# Substitutions in a minibinder against a DUF4219 domain-containing protein

The target was a DUF4219 domain-containing protein from Pentapetalae, or possibly one domain of it.

Target sequence: MASNNVPFQVPVLTKSNYDNWSLRMKAILGAHDVWEIVEKGFIEPENEGSLSQTQKDGLRDSRKRDKKALCLLYQGLDEDTFEKVVEATSAKEAWEKLRTSYKGADQVKKVRLKTLRG

Starting minibinder sequence: DSAEELRRELEELREMLADLRDRIDRKIAAAPSGGGRAGREFRRIRRRLEVMSELSEILAEDLEDEEVVSSPEGRAAIRKVIRLLRRAVRKYIN

Predicted starting complex, target first:
Amino acid sequence: MASNNVPFQVPVLTKSNYDNWSLRMKAILGAHDVWEIVEKGFIEPENEGSLSQTQKDGLRDSRKRDKKALCLLYQGLDEDTFEKVVEATSAKEAWEKLRTSYKGADQVKKVRLKTLRG
Amino acid sequence: DSAEELRRELEELREMLADLRDRIDRKIAAAPSGGGRAGREFRRIRRRLEVMSELSEILAEDLEDEEVVSSPEGRAAIRKVIRLLRRAVRKYIN
């Protein structure tokens, strides 16, 4: 262990590794203390004008954690996959788009191979 | 890629974002109340540009962190995200 910081190296998502990728990515997001914001999301208010200072501070922290999580997710994506999530405005939204796009493809591939052998 | 090169690339990205945000704000301000399909599209673009601006702030903080920028892996990670965002931003310039 040479690093004094949480490393930025993340696994690369492919069409055949979603299950392993997601487990490793969750662990990395947890090490950066941002998995909770990906899993649960946060409320982006329409109007900040009536928020207390404590609420403004909390919102600022949530936005920062959310965008740090997005940066980590983007590091694991090729350009084509990035295009699928570039419109997401939160890490939770990006995570769910990746799950929807890739989890089913991996499952279908495993079923096809078993059927051909059977 | 040195940290100095990455800071220059990030500053170029932030300038592109600032210019596009100004232009989209003007288009939204000029649109009639309600906006129609064009107004909804402008607001969607504005929201994406806001997200990219927030991401650029995270990258700027990473470039100020000596532990991150002294690492080849840290510099490569920052560079990848800058390049992805720059590609996305260029789609709005046309």
């Amino acid at each position: 262990m040479a690093s004094n910081n949480v490393p930025f190296q993340v696994p690369v998502l492919t069409k055949s590794n979603y299950d392993n990728w997601s487990l490793r990515m969750k662990a990395i997001l947890g090490a950066h203390d941002v998995w909770e914001i990906v899993e649960k999301g946060f409320i982006e208010p329409e109007n900040e004008g009536s928020l207390s200072q404590t609420q403004k501070d909390g919102l600022r922290d949530s936005r920062k954690r959310d965008k740090k999580a997005l940066c980590l997710l983007y590091q694991g994506l090729d350009e084509d996959t990035f295009e699928k999530v570039v419109e997401a405005t939160s890490a939770k939204e990006a995570w769910e788009k990746l799950r929807t796009s890739y989890k089913g493809a991996d499952q279908v591939k495993k079923v096809r191979l078993k059927t051909l052998r059977g | 890629d040195s940290a100095e090169e990455l800071r220059r690339e990030l500053e170029e990205l932030r300038e592109m974002l600032a210019d596009l945000r100004d232009r989209i704000d003007r288009k939204i301000a000029a649109a009639p109340s309600g906006g129609g399909r064009a107004g909804r599209e402008f607001r969607r673009i504005r929201r994406r540009l806001e997200v990219m601006s927030e991401l650029s702030e995270i990258l700027a903080e990473d470039l100020e962190d000596e532990e991150v920028v002294s690492s080849p892996e840290g510099r490569a990670a920052i560079r990848k995200v800058i390049r992805l965002l720059r590609r996305a931003v260029r789609k709005y310039i046309n």

However plausible they seem, the structures and binding effects described here are only computed predictions, not measurements.

## Round 1

The binder received L55Y, E73W and A88W. On its second helix, L55 had rested against target K67, L70 and Y74; on its fourth, E73 had met target Q9, and A88 target F82. The variant was predicted to reduce affinity sharply. No reliable bound structure emerged, so crowding by the added aromatic rings was only a guess.

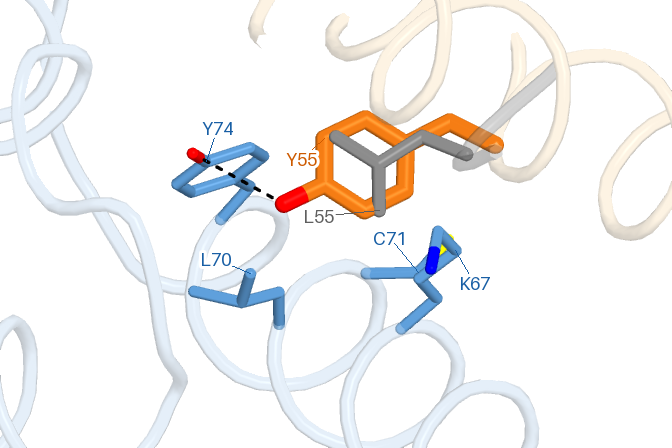
L55Y beside target K67, L70, C71 and Y74, with the old side chain in gray, the new one in orange and target residues in blue. In every panel, a dashed line is a polar contact in that particular model; the text goes by what most predictions agree on, which may be fewer bonds.

## Round 2

E54K and E61V replaced glutamates that formed salt bridges with target K67 and K64, respectively, and A88Y replaced the alanine beside target F82. Predicted binding deteriorated. The new tyrosine reached target F82 and V86, but both salt bridges were gone. Losing acids opposite this lysine-rich helix probably hurt, though the tyrosine may have contributed.

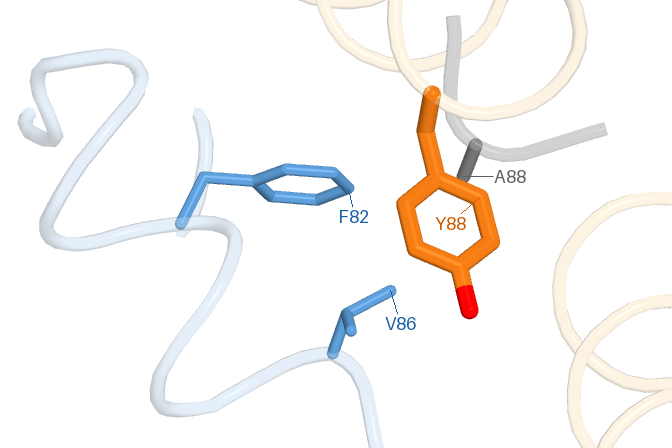
A88Y with target F82 and V86.

## Round 3

V51T altered a valine lying against target K67 and T89, and K80Q a lysine that hydrogen-bonded to the backbone of target Q75 and L77. Here the pair kept predicted binding steady and was not carried forward. Threonine, similar in shape to valine, retained its neighbors, while glutamine still bonded to target L77, suggesting that the lysine's charge was dispensable.

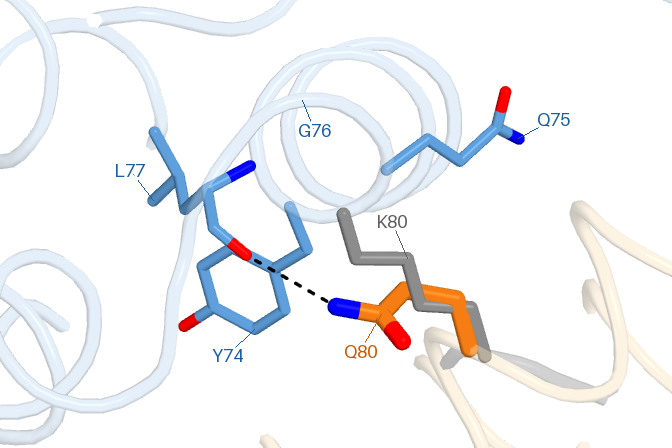
K80Q with target Y74, Q75, G76 and L77.

## Round 4

A77L and V81M enlarged fourth-helix residues that had touched target F8 and Q75, and target Y74, respectively. In the modelled complex, this was a strongly affinity-reducing change. Methionine extended to target C71 and Q75, but binder L55, I58 and L59 lost their respective contacts with target L70, K64 and C71. Extra bulk under one binder helix may have loosened its neighbor.

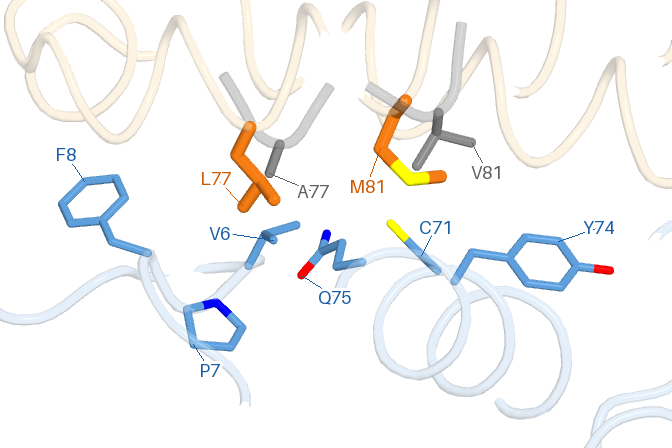
V81M and A77L with target V6, P7, F8, C71, Y74 and Q75.

## Round 5

V51T returned, opposite target K67 and T89, with L84W and R87T. Binder L84 had sat against target Y74, E79 and F82, and binder R87 had paired with target E79. Predicted binding remained comparable, and the starting design stayed in place. Tryptophan traded target Y74 for L77 and D78, while the threonine at 87 made no lasting contact. Either the salt bridge mattered little or the other substitutions offset its loss.

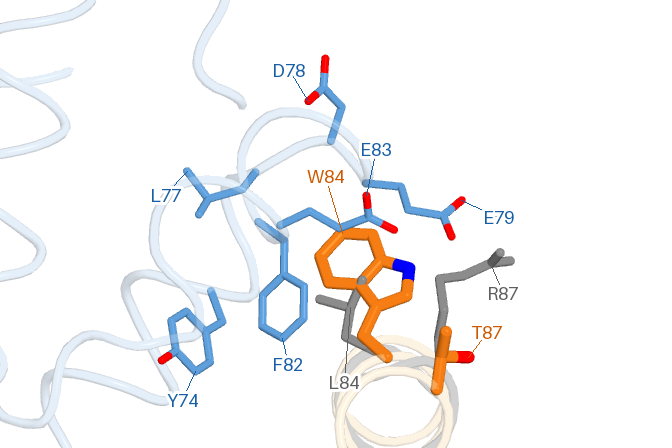
L84W and R87T with target Y74, L77, D78, E79, F82 and E83.

## Round 6

R48I and E54L replaced the salt-bridge partners of target E87 and K67, while E73Q altered the residue beside target Q9. Together they lowered computed binding severely. Isoleucine and leucine still touched the same target residues, and glutamine only grazed target F8 and Q9. Nonpolar contact seemed a poor replacement for charge pairing.

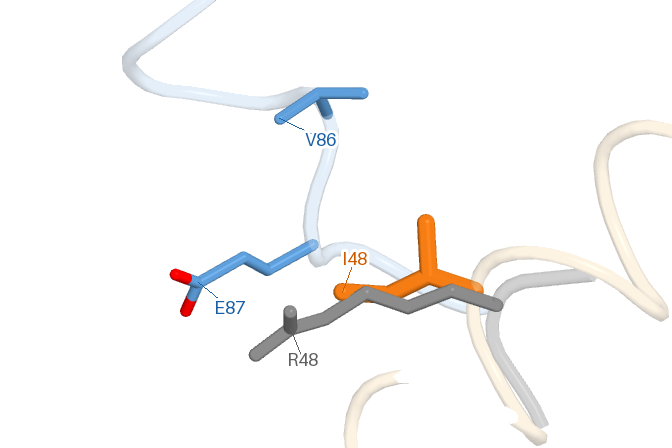
R48I with target V86 and E87.

## Round 7

R48I again replaced the arginine paired with target E87, now with I58V, which shortened a residue nestled among target K64, K67 and C71. The variant was predicted to be affinity-reducing. The binder settled differently, with I48 against target Y74 and V58 against target R60 and K64. The original side chains may have helped hold the helix in register.

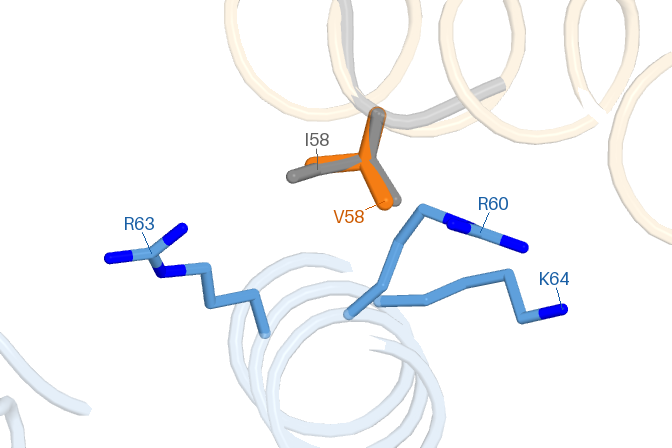
I58V with target R60, R63 and K64, the earlier binder superimposed on the new pose.

## Round 8

L55G removed the side chain facing target K67, L70 and Y74, and G74S added one where the binder only brushed target F8. Predicted binding deteriorated greatly. Serine made fuller contact with target F8, but glycine merely skimmed target C71. The likelier culprit was L55G, since it emptied a hydrophobic site and glycine tends to destabilize helices.

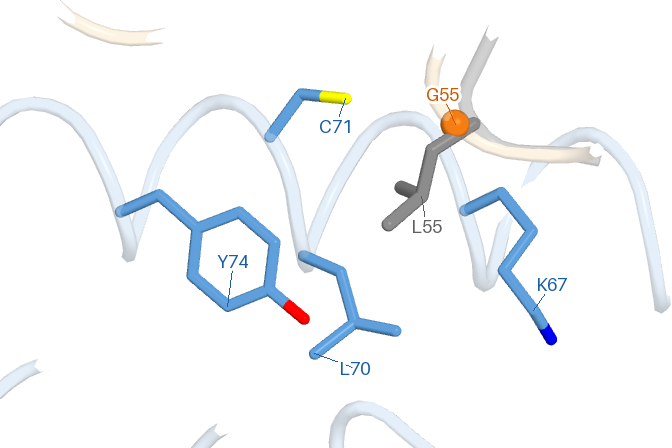
L55G with target K67, L70, C71 and Y74.

## Round 9

V51Q lengthened the residue against target K67 and T89, and G74I replaced the glycine near target F8. Here modelled binding fell steeply. Both new side chains touched those same neighbors, but binder R47 let go of target T89, and binder I58 of target K64. Either larger residue could have nudged the binder out of its seat.

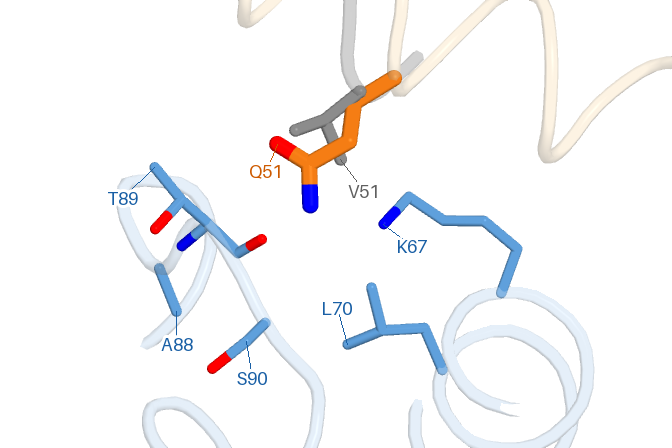
V51Q with target K67, L70, A88, T89 and S90.

## Round 10

R48D reversed the charge paired with target E87, and A88Y again replaced the alanine beside target F82. The combination was computed to reduce affinity. Tyrosine reached target F82 and V86 as before, while binder V81 shifted from target Y74 to Q75. The aspartate lay near target E87, so attraction had probably become repulsion.

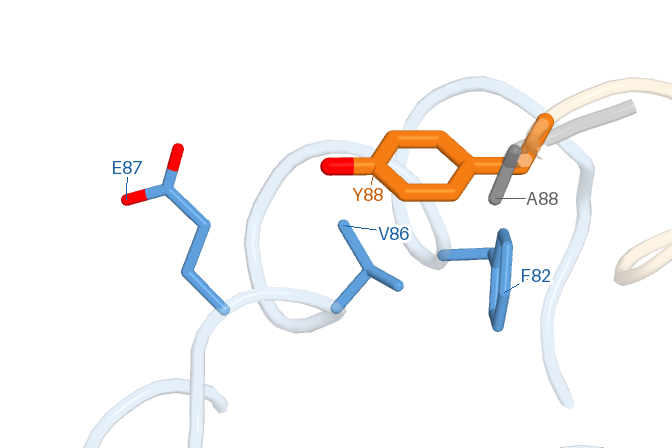
A88Y with target F82, V86 and E87.

## Round 11

L85N changed a leucine at the fringe of target Y74 and F82, and R87D the arginine paired with target E79. Predicted binding became much weaker. The binder adopted another pose, with N85 just reaching target C71 and D87 holding no consistent partner. Since threonine at 87 had been tolerated in round 5, an acid facing an acidic patch, or the loss of a leucine supporting the fold, seemed likelier causes than the missing bridge alone.

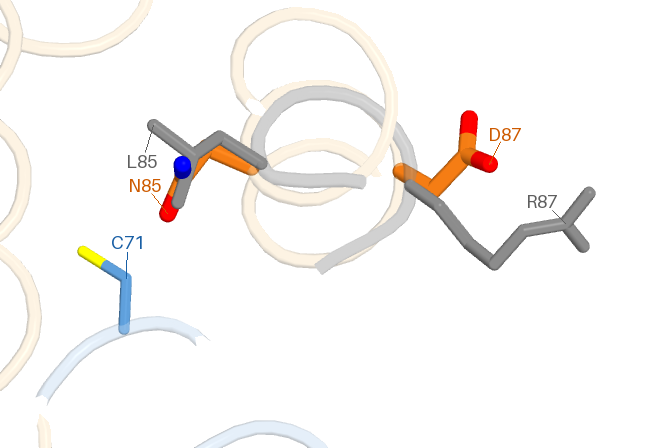
R87D and L85N with target C71, the earlier binder superimposed on the new pose.

## Round 12

L55Y, I58E and A77L came together. Binder L55 had contacted target K67, L70 and Y74; I58, target K64, K67 and C71; and A77, target F8 and Q75. The set lowered predicted binding drastically. The complex could not be modelled with confidence, leaving no contacts to interpret, though L55Y and A77L had each appeared in an earlier large loss.

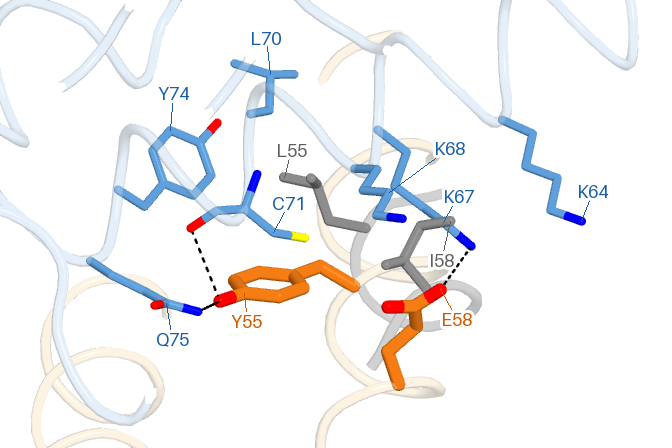
L55Y and I58E with target K64, K67, K68, L70, C71, Y74 and Q75.

## Round 13

V68I enlarged a third-helix residue against target F8, and K91R replaced the lysine paired with target E83. This variant was predicted to enhance affinity and became the best design so far, carrying both substitutions forward. Isoleucine stayed on target F8, while arginine bridged target E83 and E87 and leaned against V86. Its broad guanidinium group plausibly suited the neighboring acids, although isoleucine may have shared the credit.

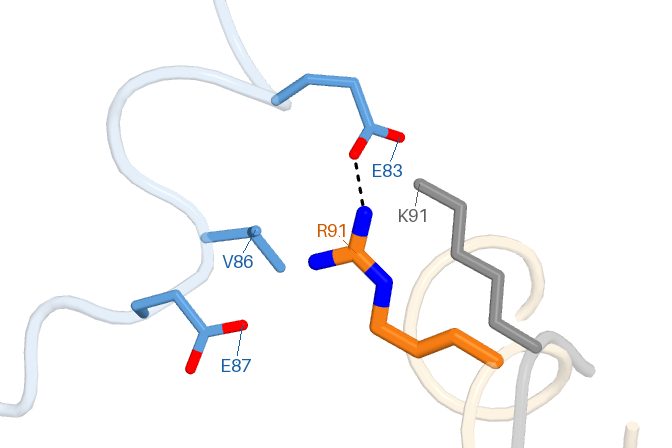
K91R with target E83, V86 and E87.

## Round 14

I58E replaced the isoleucine now touching target K64, K67, K68 and C71, and G74Y the glycine near target F8. Against the new best design, predicted binding deteriorated. Glutamate formed a salt bridge with target K64 but lost K68 and C71. The tyrosine met target F8, which binder A77 no longer touched. The new charge pair apparently could not make up for the disturbed packing.

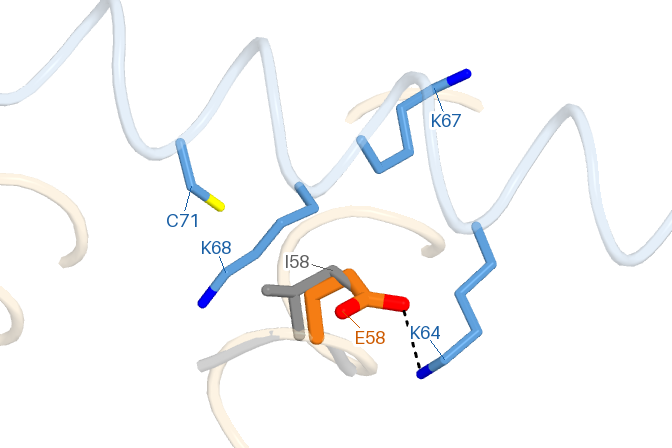
I58E with target K64, K67, K68 and C71.

## Round 15

V81F, L85Y and Y92R all fell on the fourth helix. Binder V81 had touched target Y74 and Q75, L85 had touched target Y74, and Y92 had only brushed target E87. Here predicted binding dropped dramatically. No dependable pose was found; the added rings may have crowded target Y74, but there were no contacts to confirm it.

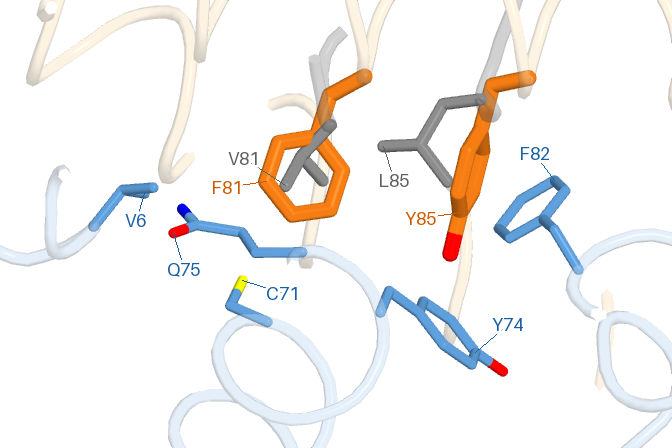
V81F and L85Y with target V6, C71, Y74, Q75 and F82.

## Round 16

V51W replaced the valine against target K67 and T89, and L84I the leucine against target Y74, E79 and F82. In the calculations, this change was strongly affinity-reducing. The binder's placement was too uncertain to show why. Tryptophan may have been too large for a site that accepted valine and threonine, though isoleucine's different branching could also have mattered.

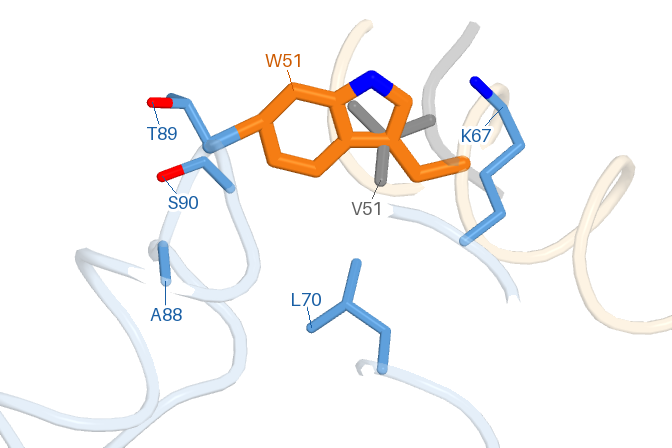
V51W with target K67, L70, A88, T89 and S90.

## Round 17

E54P replaced the salt-bridge partner of target K67, and I58Y the residue among target K64, K67, K68 and C71. R91K reverted the arginine spanning target E83, V86 and E87. Modelled binding deteriorated sharply. The bridges to target K67 and E87 vanished, tyrosine kept only target K67 and K68, and binder L55, L59 and L84 each lost packing. Proline probably distorted the helix as well.

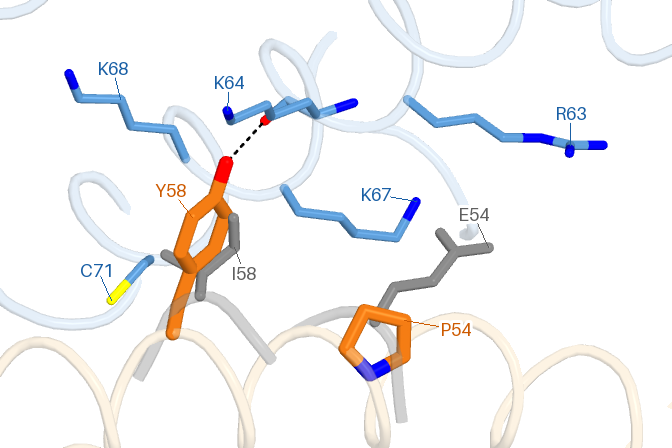
I58Y and E54P with target R63, K64, K67, K68 and C71.

## Round 18

V51T, opposite target K67 and T89, was joined by L55M and L84F. Binder L55 had touched target K67, L70, C71 and Y74, and L84 had touched target Y74, E79 and F82. The combination raised predicted binding, and all three were kept.

Threonine hydrogen-bonded to the backbone of target T89, flexible methionine preserved leucine's contacts, and phenylalanine added target L77 without giving up Y74. Binder E54 also gained a salt bridge to target R63, while binder A88 lost touch with target F82. A closer overall fit seemed likely, but no substitution could be credited alone; V51T had twice appeared in neutral variants.

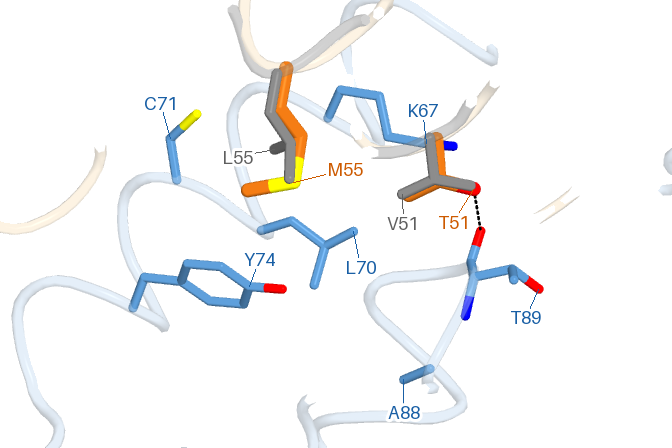
L55M and V51T with target K67, L70, C71, Y74, A88 and T89.

## What the target wants from a binder

The best design overall came from round 18 and carried V51T, L55M, V68I, L84F and K91R. Its interface was modelled confidently, and it was predicted to bind far better than the starting design.

Final sequence: DSAEELRRELEELREMLADLRDRIDRKIAAAPSGGGRAGREFRRIRRRLETMSEMSEILAEDLEDEEIVSSPEGRAAIRKVIRFLRRAVRRYIN

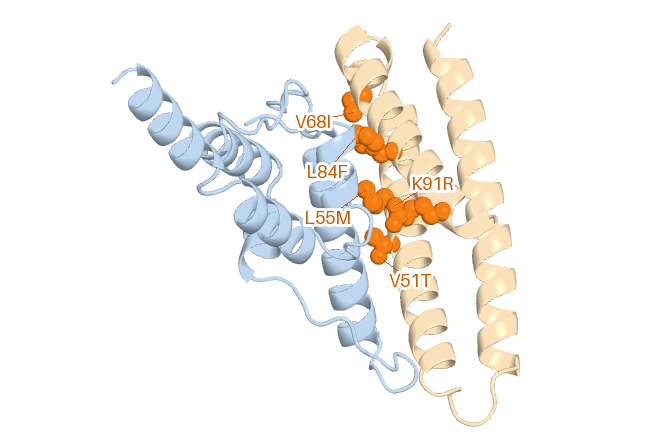
The whole final complex, with the target in pale blue, the binder in pale orange and side chains that differ from the start as orange spheres.

The predictions favored a closely fitted nonpolar center over target L70, C71, Y74 and F82. On the binder, that meant methionine or leucine at 55, isoleucine at 58, valine at 81, leucine at 59 and 85, and phenylalanine at 84, the one tested position where a new aromatic ring was tolerated. Compact threonine or valine suited 51, isoleucine or valine at 68 covered target F8, and a hydrogen-bond donor at 80 met the target's backbone.

Around that center, they favored complementary charges. Binder acids at 54, 61 and 62 faced target R63, K64, K67 and K68, while binder arginines at 48, 87 and 91 faced target E79, E83 and E87. Of these arginines, R87 looked the most dispensable.

The predictions disfavored variants with aromatic rings at binder 51, 55, 58, 81, 85 or 88, enlargement of G74 or A77, glycine or proline within the second helix, or acids facing the target's acidic patch. Because substitutions always came in groups, these preferences remain inferences about individual positions.